Designing a nanobody against a bacterial acylphosphatase

The target is an acylphosphatase from Alphaproteobacteria, a small enzyme that hydrolyzes acyl phosphates. The site lies mainly along a helix, a neighboring strand and the loop between them.

Target sequence: MSDEKSVSVQITGRVQGVWYRGWTRAEAQKLGLRGWVRNERDGSVSAVLCGPAAQVDEMLRRMWQGPGGARVDTIETQPGAPVEDAGFEVRR

The binder is a nanobody (VHH) of 115 residues, which starts as: QVQLQESGGGLVQAGGSLRLSCAVSGITLSGYIMYWYRQAPGKQRELVAIINRRGGVWYADSAKGRFTISRDNTKNTVYLQMDNLKPEDTAVYYCNADRGSLNYWGQGTQVTVSS

Folding the sequences together gives this model.
Amino acid sequence: MSDEKSVSVQITGRVQGVWYRGWTRAEAQKLGLRGWVRNERDGSVSAVLCGPAAQVDEMLRRMWQGPGGARVDTIETQPGAPVEDAGFEVRR
Amino acid sequence: QVQLQESGGGLVQAGGSLRLSCAVSGITLSGYIMYWYRQAPGKQRELVAIINRRGGVWYADSAKGRFTISRDNTKNTVYLQMDNLKPEDTAVYYCNADRGSLNYWGQGTQVTVSS
């Protein structure tokens, strides 16, 4: 049984208006992660990544790259609440 | 030919320090996000630290406050300073260079922390 973890993520940079949320959902779905991604009013992106620790780590690695139009300046993480619902959503 | 060569591992007492280096050839480091991973025997490889192209850093909870990642683009080298080492830090440490679809791994360097 692999260890699971839930991680709350805040991403800053040029990360809105560059397809970051749609890209994030697609990558998270490939990794079988539960959670969500959302734009924030301050221009940042927030997310929760929930699943096996290795897959959460891989998702974090991908999120630093982002889609071609994005520029990621910082990613901050902290423990997040578990996400029970299956799938990965783009939230408003 | 691209090579990432880790060095600086070894045997150290708990509480001690080591500085790992990842010397990179065949690519220009400044274009890459650099990572340190580690893998203890019988465990999955885990992400330890990230440094982006502009010097932004991230650390796993297990490394925060004890480890420092840095890069020197003039020497094409990434470092991991490890302080206050614990037996649970014993692992093979790998560096990884990533630029979207281009991804390169080193061979690893063993770190062993004795109590």

All structures and changes in binding described here are computed, and none has been checked by experiment. Numbering is sequential along each chain and follows no antibody scheme. Each step mutates the best binder so far, called the parent, and is judged against it.

Problem 1. Binder D98, in the CDR3 loop, forms a salt bridge with target R61. What does D98F do?

Solution. Predicted binding is about the same, so the parent stays. F98 lies against target R61 and Q65, binder N103 gains a hydrogen bond to target R61, and binder R53 loses its bond to target Q65. The gains may simply offset the losses.

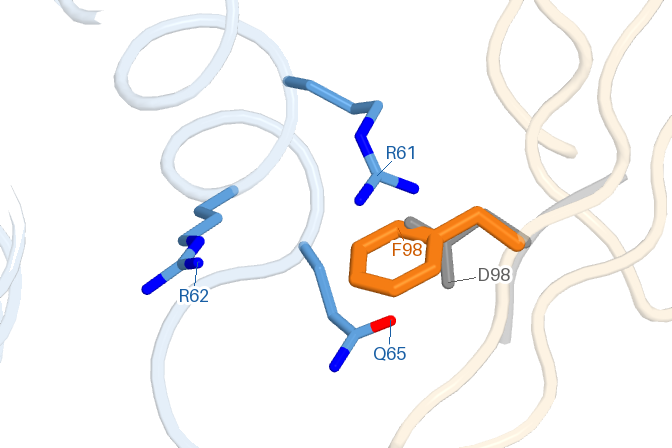
D98F beside target R61, R62 and Q65, with the old side chain gray, the new one orange and target residues blue. In every panel, a dashed line is a polar contact in that particular model; some don't hold up in repeat predictions, and the text doesn't count them.

Problem 2. Binder N52, in CDR2, rests against target W64 and hydrogen bonds to the backbone of target V72. How does N52Y fare?

Solution. It is predicted to weaken binding greatly and is dropped. The variant has no reliable modeled placement on the target. Tyrosine is probably too large to reproduce the short amide's backbone bond.

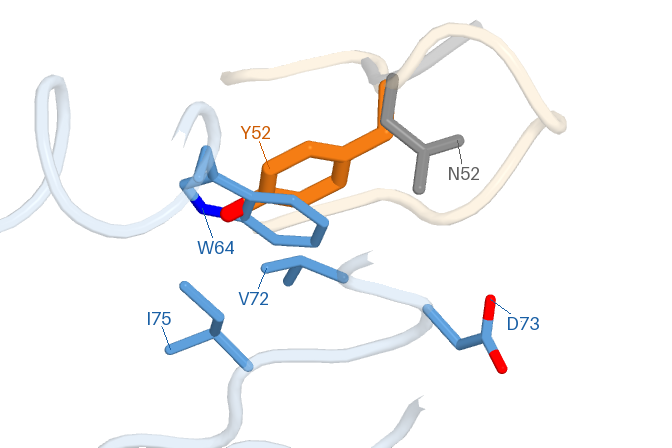
N52Y overlaid on the parent's pose, with target W64, V72, D73 and I75.

Problem 3. Binder I33, in CDR1, contacts target W64 and Q65, while binder D98 pairs with target R61. What happens with I33L and D98F together?

Solution. The pair leaves predicted binding essentially unchanged and is not kept. L33 touches the same residues as isoleucine, and the other changes repeat those of step 1. Leucine appears to be tolerated here.

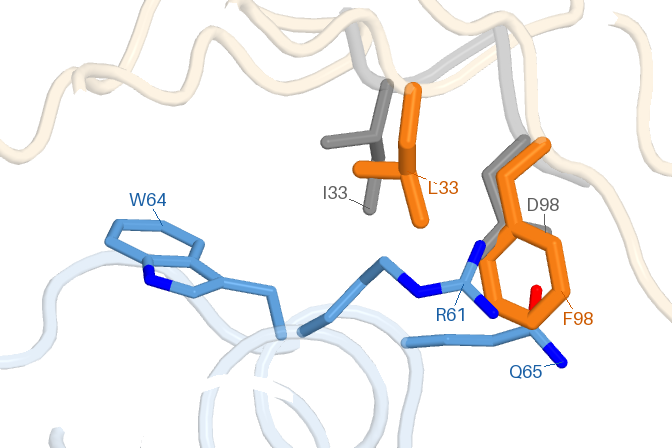
D98F and I33L with target R61, W64 and Q65.

Problem 4. Binder I50, in CDR2, sits against target W64. What is the effect of I50L?

Solution. Binding is predicted to weaken sharply, and the parent stands. No dependable complex emerges. Since the two side chains are isomers, the fit against the tryptophan may depend on where the chain branches.

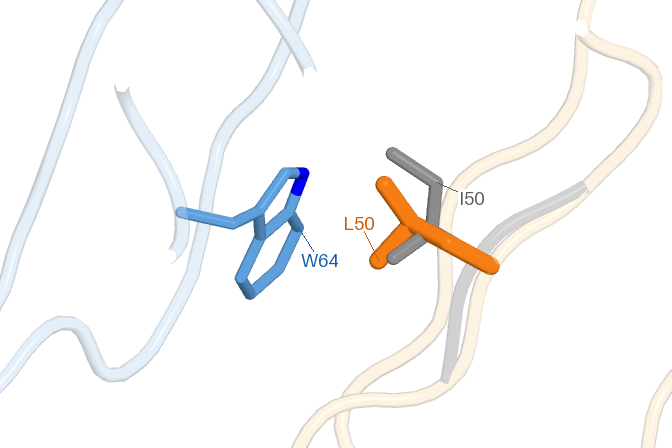
I50L overlaid on the parent's pose, with target W64.

Problem 5. Binder G56, in CDR2, only grazes target W64 and D73. What follows from G56D?

Solution. The mutation is predicted to weaken binding severely and is discarded. The binder's position becomes uncertain. A likely cause is repulsion between the new carboxylate and target D73.

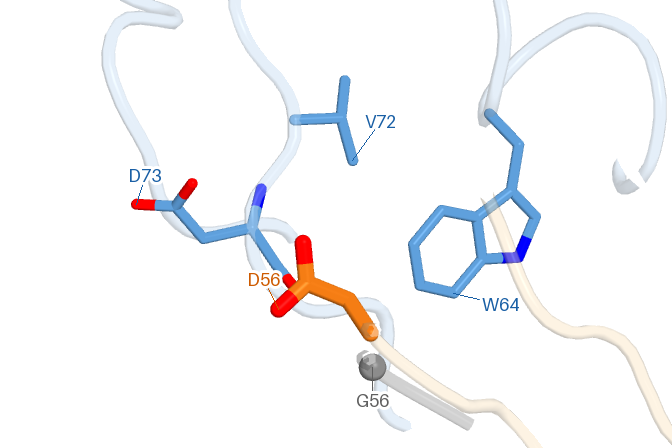
G56D with target W64, V72 and D73.

Problem 6. Binder R99, in CDR3, makes marginal contact with target Q65. What does R99T do?

Solution. It is predicted to strengthen binding, and this variant becomes the parent. T99 has no consistent contact with the target, and the hydrogen bond from binder R53 to target Q65 disappears. The contacts do not explain the gain.

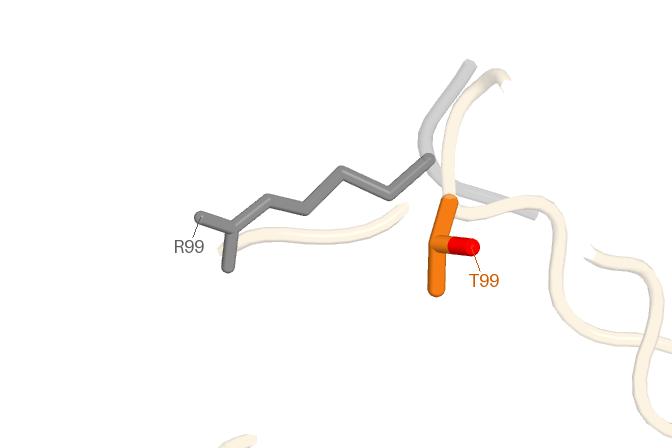
R99T, with the earlier binder overlaid on the new pose and no target residue near enough to draw.

Problem 7. Binder I50 still lies against target W64. How does I50R compare with the parent?

Solution. Predicted binding weakens greatly, so isoleucine stays. The variant finds no convincing pose. A long, charged side chain probably suits this nonpolar contact poorly, and together with I50L the result suggests a strict shape requirement.

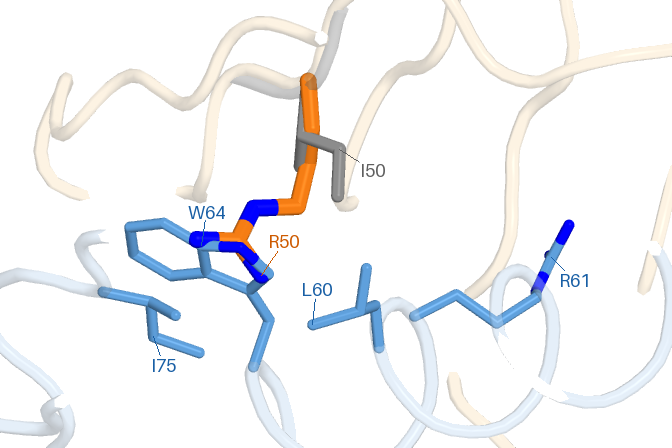
I50R overlaid on the parent's pose, with target L60, R61, W64 and I75.

Problem 8. In the parent carrying T99, binder D98 both leans on target R61 and forms a salt bridge with it. What does D98F do in this setting?

Solution. Binding is predicted to hold roughly steady, and the mutation is not adopted. F98 keeps contact with target R61 without the salt bridge, while binder Y37, in the framework, trades a hydrogen bond to that arginine for packing. Aromatic contact may roughly repay the lost polar interactions.

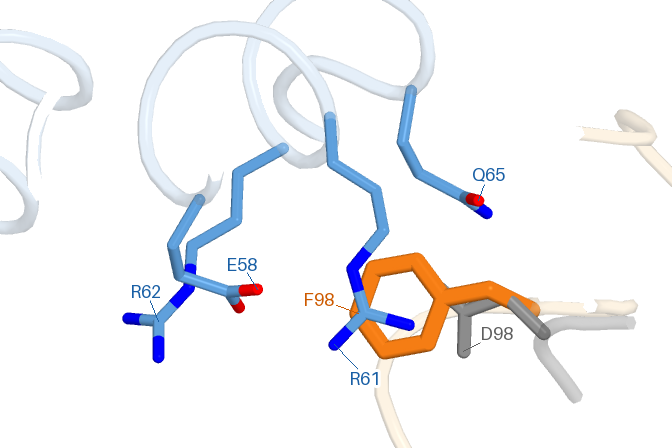
D98F with target E58, R61, R62 and Q65.

Problem 9. Binder N103, in CDR3, hydrogen bonds to target R61. What comes of N103W?

Solution. This mutation is predicted to weaken binding substantially and is set aside. There is no trustworthy pose from which to read contacts. Tryptophan lacks the side-chain oxygen that can accept a bond from arginine, and its bulk may crowd the site.

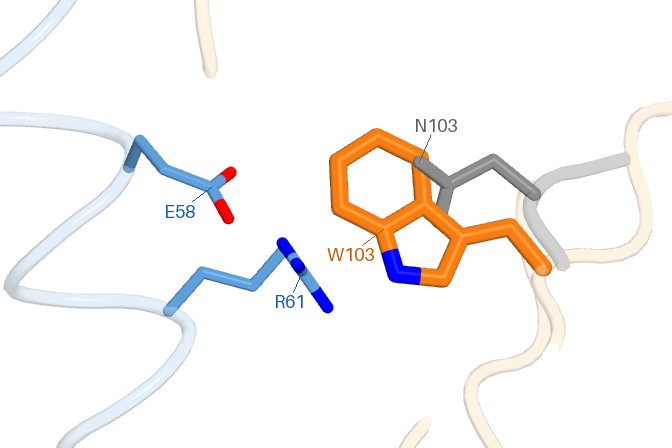
N103W with target E58 and R61.

Problem 10. Binder G56 lightly brushes target W64 and D73. How does G56N fare?

Solution. Binding is predicted to strengthen, and G56N joins R99T in the parent. N56 rests on target D73 and hydrogen bonds to its backbone. Binder R53 regains its bond to target Q65, while binder R54 stops packing against target R71. Asparagine and aspartate are similar in size, so the contrast with step 5 probably reflects the amide's neutrality and its ability to donate a hydrogen bond.

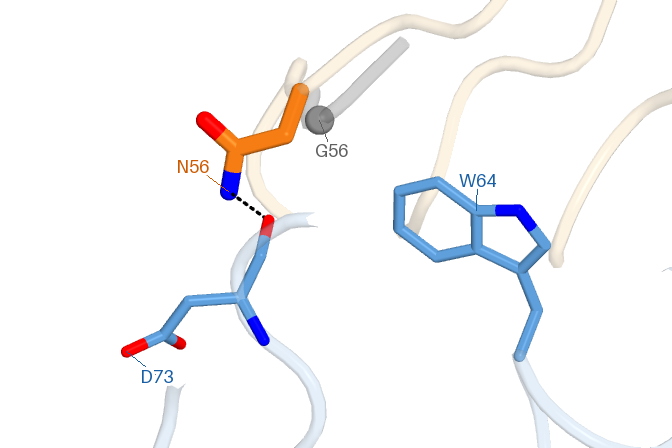
G56N with target W64 and D73.

Problem 11. Binder N52 touches target W64 and bonds to the target V72 backbone, and binder G100, in CDR3, scarcely reaches target Q65. What do N52M and G100N do together?

Solution. They are predicted to weaken binding greatly, and neither is kept. The modeled complex is unreliable. Methionine cannot replace the amide's hydrogen bond, which would fit the N52Y result, but G100N may also contribute.

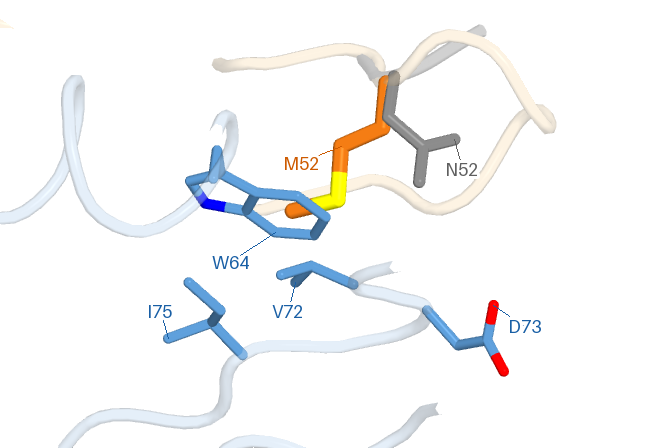
N52M overlaid on the parent's pose, with target W64, V72, D73 and I75.

Problem 12. Binder R53, in CDR2, hydrogen bonds to target Q65, which binder G100 just skims. What is the effect of R53N with G100D?

Solution. A large weakening of binding is predicted, so the parent remains. N53 has no stable target contact, and D100 still hardly meets target Q65. Binder D98 loses a backbone hydrogen bond to that glutamine, although binder R54 again lies against target R71. The lost bonds may matter, but step 6 loses the R53 bond without evident harm, and the two mutations cannot be separated.

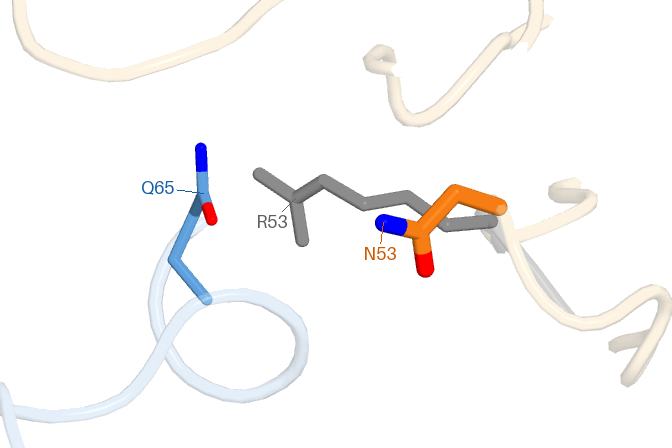
R53N with target Q65.

Problem 13. Binder Y35, in CDR1, lies against target R61 and hydrogen bonds to its backbone. What does Y35W do?

Solution. It is predicted to weaken binding, and tyrosine is retained. W35 contacts target R61 and W64 but lacks the backbone bond. New hydrogen bonds link binder N52 to the target D73 backbone and binder D98 to target Q65, while binder K64 loses one to the target T77 backbone. The tyrosine hydroxyl seems to be worth more than a larger ring.

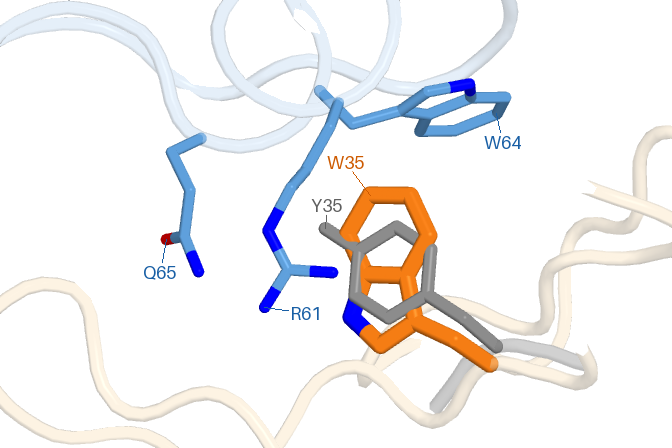
Y35W with target R61, W64 and Q65.

Problem 14. Binder I33 nestles against target W64 and Q65. What follows from I33R?

Solution. Binding is predicted to weaken sharply, and the mutation is dropped. R33 keeps both contacts and adds a hydrogen bond to target Q65, and binder D61 now touches target P79. However, binder N52 loses its bond to the target V72 backbone, and binder R53 and D98 lose theirs to target Q65. The long arginine probably makes its own bond at its neighbors' expense.

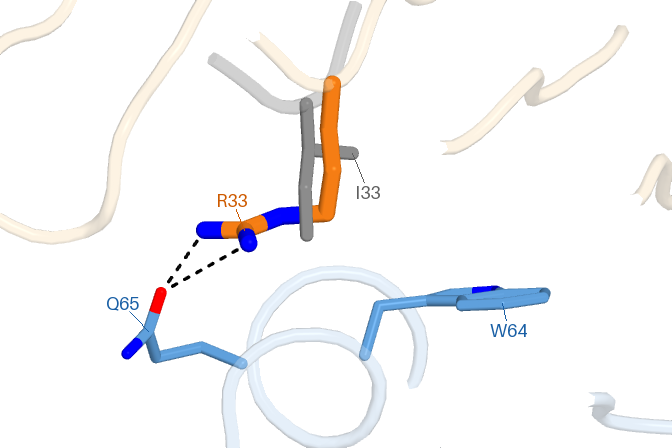
I33R with target W64 and Q65.

Problem 15. Binder Y35 contacts target R61 and bonds to its backbone, while binder N52 contacts target W64 and bonds to the target V72 backbone. How do Y35W and N52P fare together?

Solution. The pair is predicted to weaken binding severely and is not carried forward. No credible placement is found. Y35W is already unfavorable alone, and proline probably adds to the cost by removing the amide and constraining CDR2.

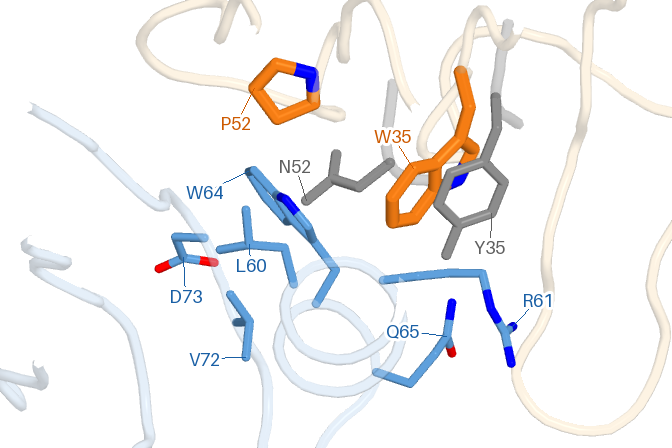
Y35W and N52P with target L60, R61, W64, Q65, V72 and D73.

Problem 16. Binder D98 touches target R61, forms a salt bridge with it and bonds through its own backbone to target Q65. Binder N103 hydrogen bonds to the same arginine. What happens with D98F and N103D?

Solution. Together they are predicted to strengthen binding greatly, and both enter the parent. D103 now forms the salt bridge with target R61, while F98 and binder Y37 pack against that arginine. The backbone bond to target Q65 is gone. Moving the negative charge plausibly lets the arginine have an aromatic neighbor and an ionic partner at once. D98F alone makes little difference in earlier parents, but N103D is never tried alone, so the credit belongs to the pair.

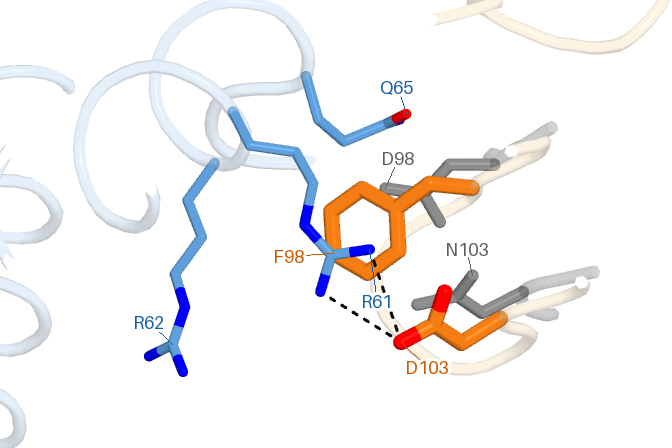
D98F and N103D with target R61, R62 and Q65.

Problem 17. Binder Y35 still touches target R61 and bonds to its backbone, and binder R54, in CDR2, sits near the similarly charged target R71. What do Y35W and R54H do?

Solution. Predicted binding weakens greatly, leaving the parent in place. The pose is too uncertain to interpret. Any relief of charge repulsion is apparently outweighed, and with Y35W present the effect of R54H itself is unknown.

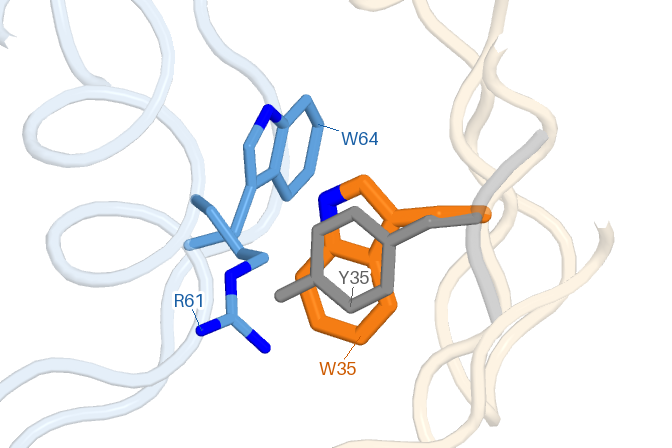
Y35W with target R61 and W64.

Problem 18. Binder R53 bonds to target Q65. Binder W58, in CDR2, spans target L60, W64 and T77 and hydrogen bonds to the threonine. What comes of R53T with W58K?

Solution. These mutations are predicted to weaken binding substantially and are discarded. The variant has no well-defined position on the target. Losing the broad indole surface is a plausible cause, though R53T may share responsibility.

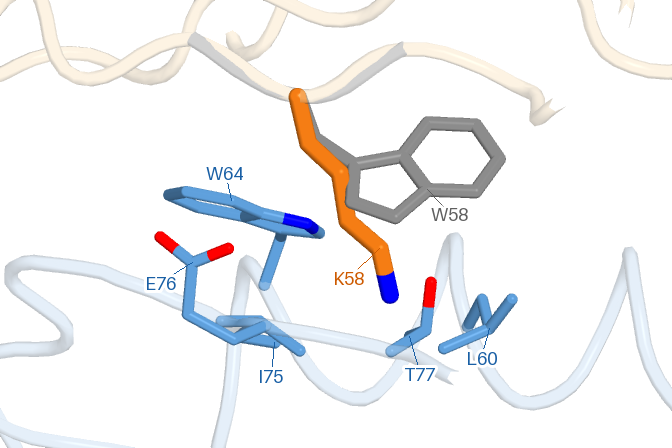
W58K overlaid on the parent's pose, with target L60, W64, I75, E76 and T77.

The best design overall comes from step 16 and carries G56N, D98F, R99T and N103D. It is predicted to bind far more strongly than the starting nanobody, and its interface is modeled with confidence.

Final sequence: QVQLQESGGGLVQAGGSLRLSCAVSGITLSGYIMYWYRQAPGKQRELVAIINRRGNVWYADSAKGRFTISRDNTKNTVYLQMDNLKPEDTAVYYCNAFTGSLDYWGQGTQVTVSS

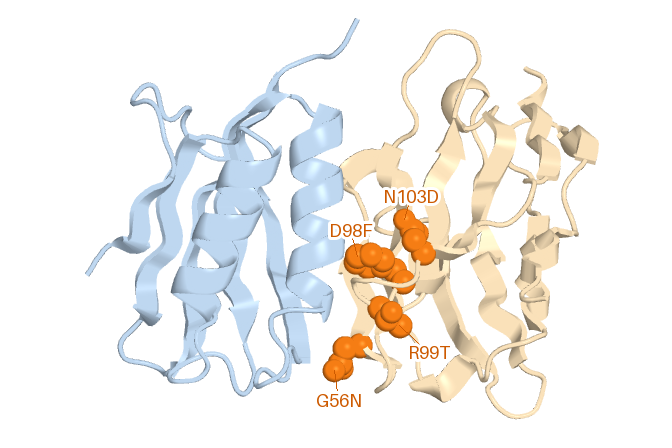
The whole final complex, with the target pale blue, the binder pale orange and side chains that differ from the start as orange spheres.

The predictions favor a binder built around target R61 and W64. Target R61 is best served by aromatic packing together with a negative charge: binder Y35, Y37 and F98 lie against it, and binder D103 supplies the salt bridge. Binder N96 adds a hydrogen bond, and Y35 bonds to the arginine's backbone. Target W64 favors closely fitting nonpolar partners, with isoleucine at binder position 50, isoleucine or leucine at 33, and probably tryptophan at 58.

Along the target's loop and strand, the predictions favor small neutral amides, with binder N52 and N56 bonding to the backbones of target V72 and D73. Binder R53 bonds to target Q65, and binder L47, which is never mutated, contacts target D57. Threonine is preferred to arginine at binder position 99, for no reason visible in the contacts.

The changes to avoid, by these predictions, are an acid at binder position 56, arginine at 33 or 50, even leucine at 50, and bulkier rings in place of the hydrogen-bonding side chains at 35, 52 and 103.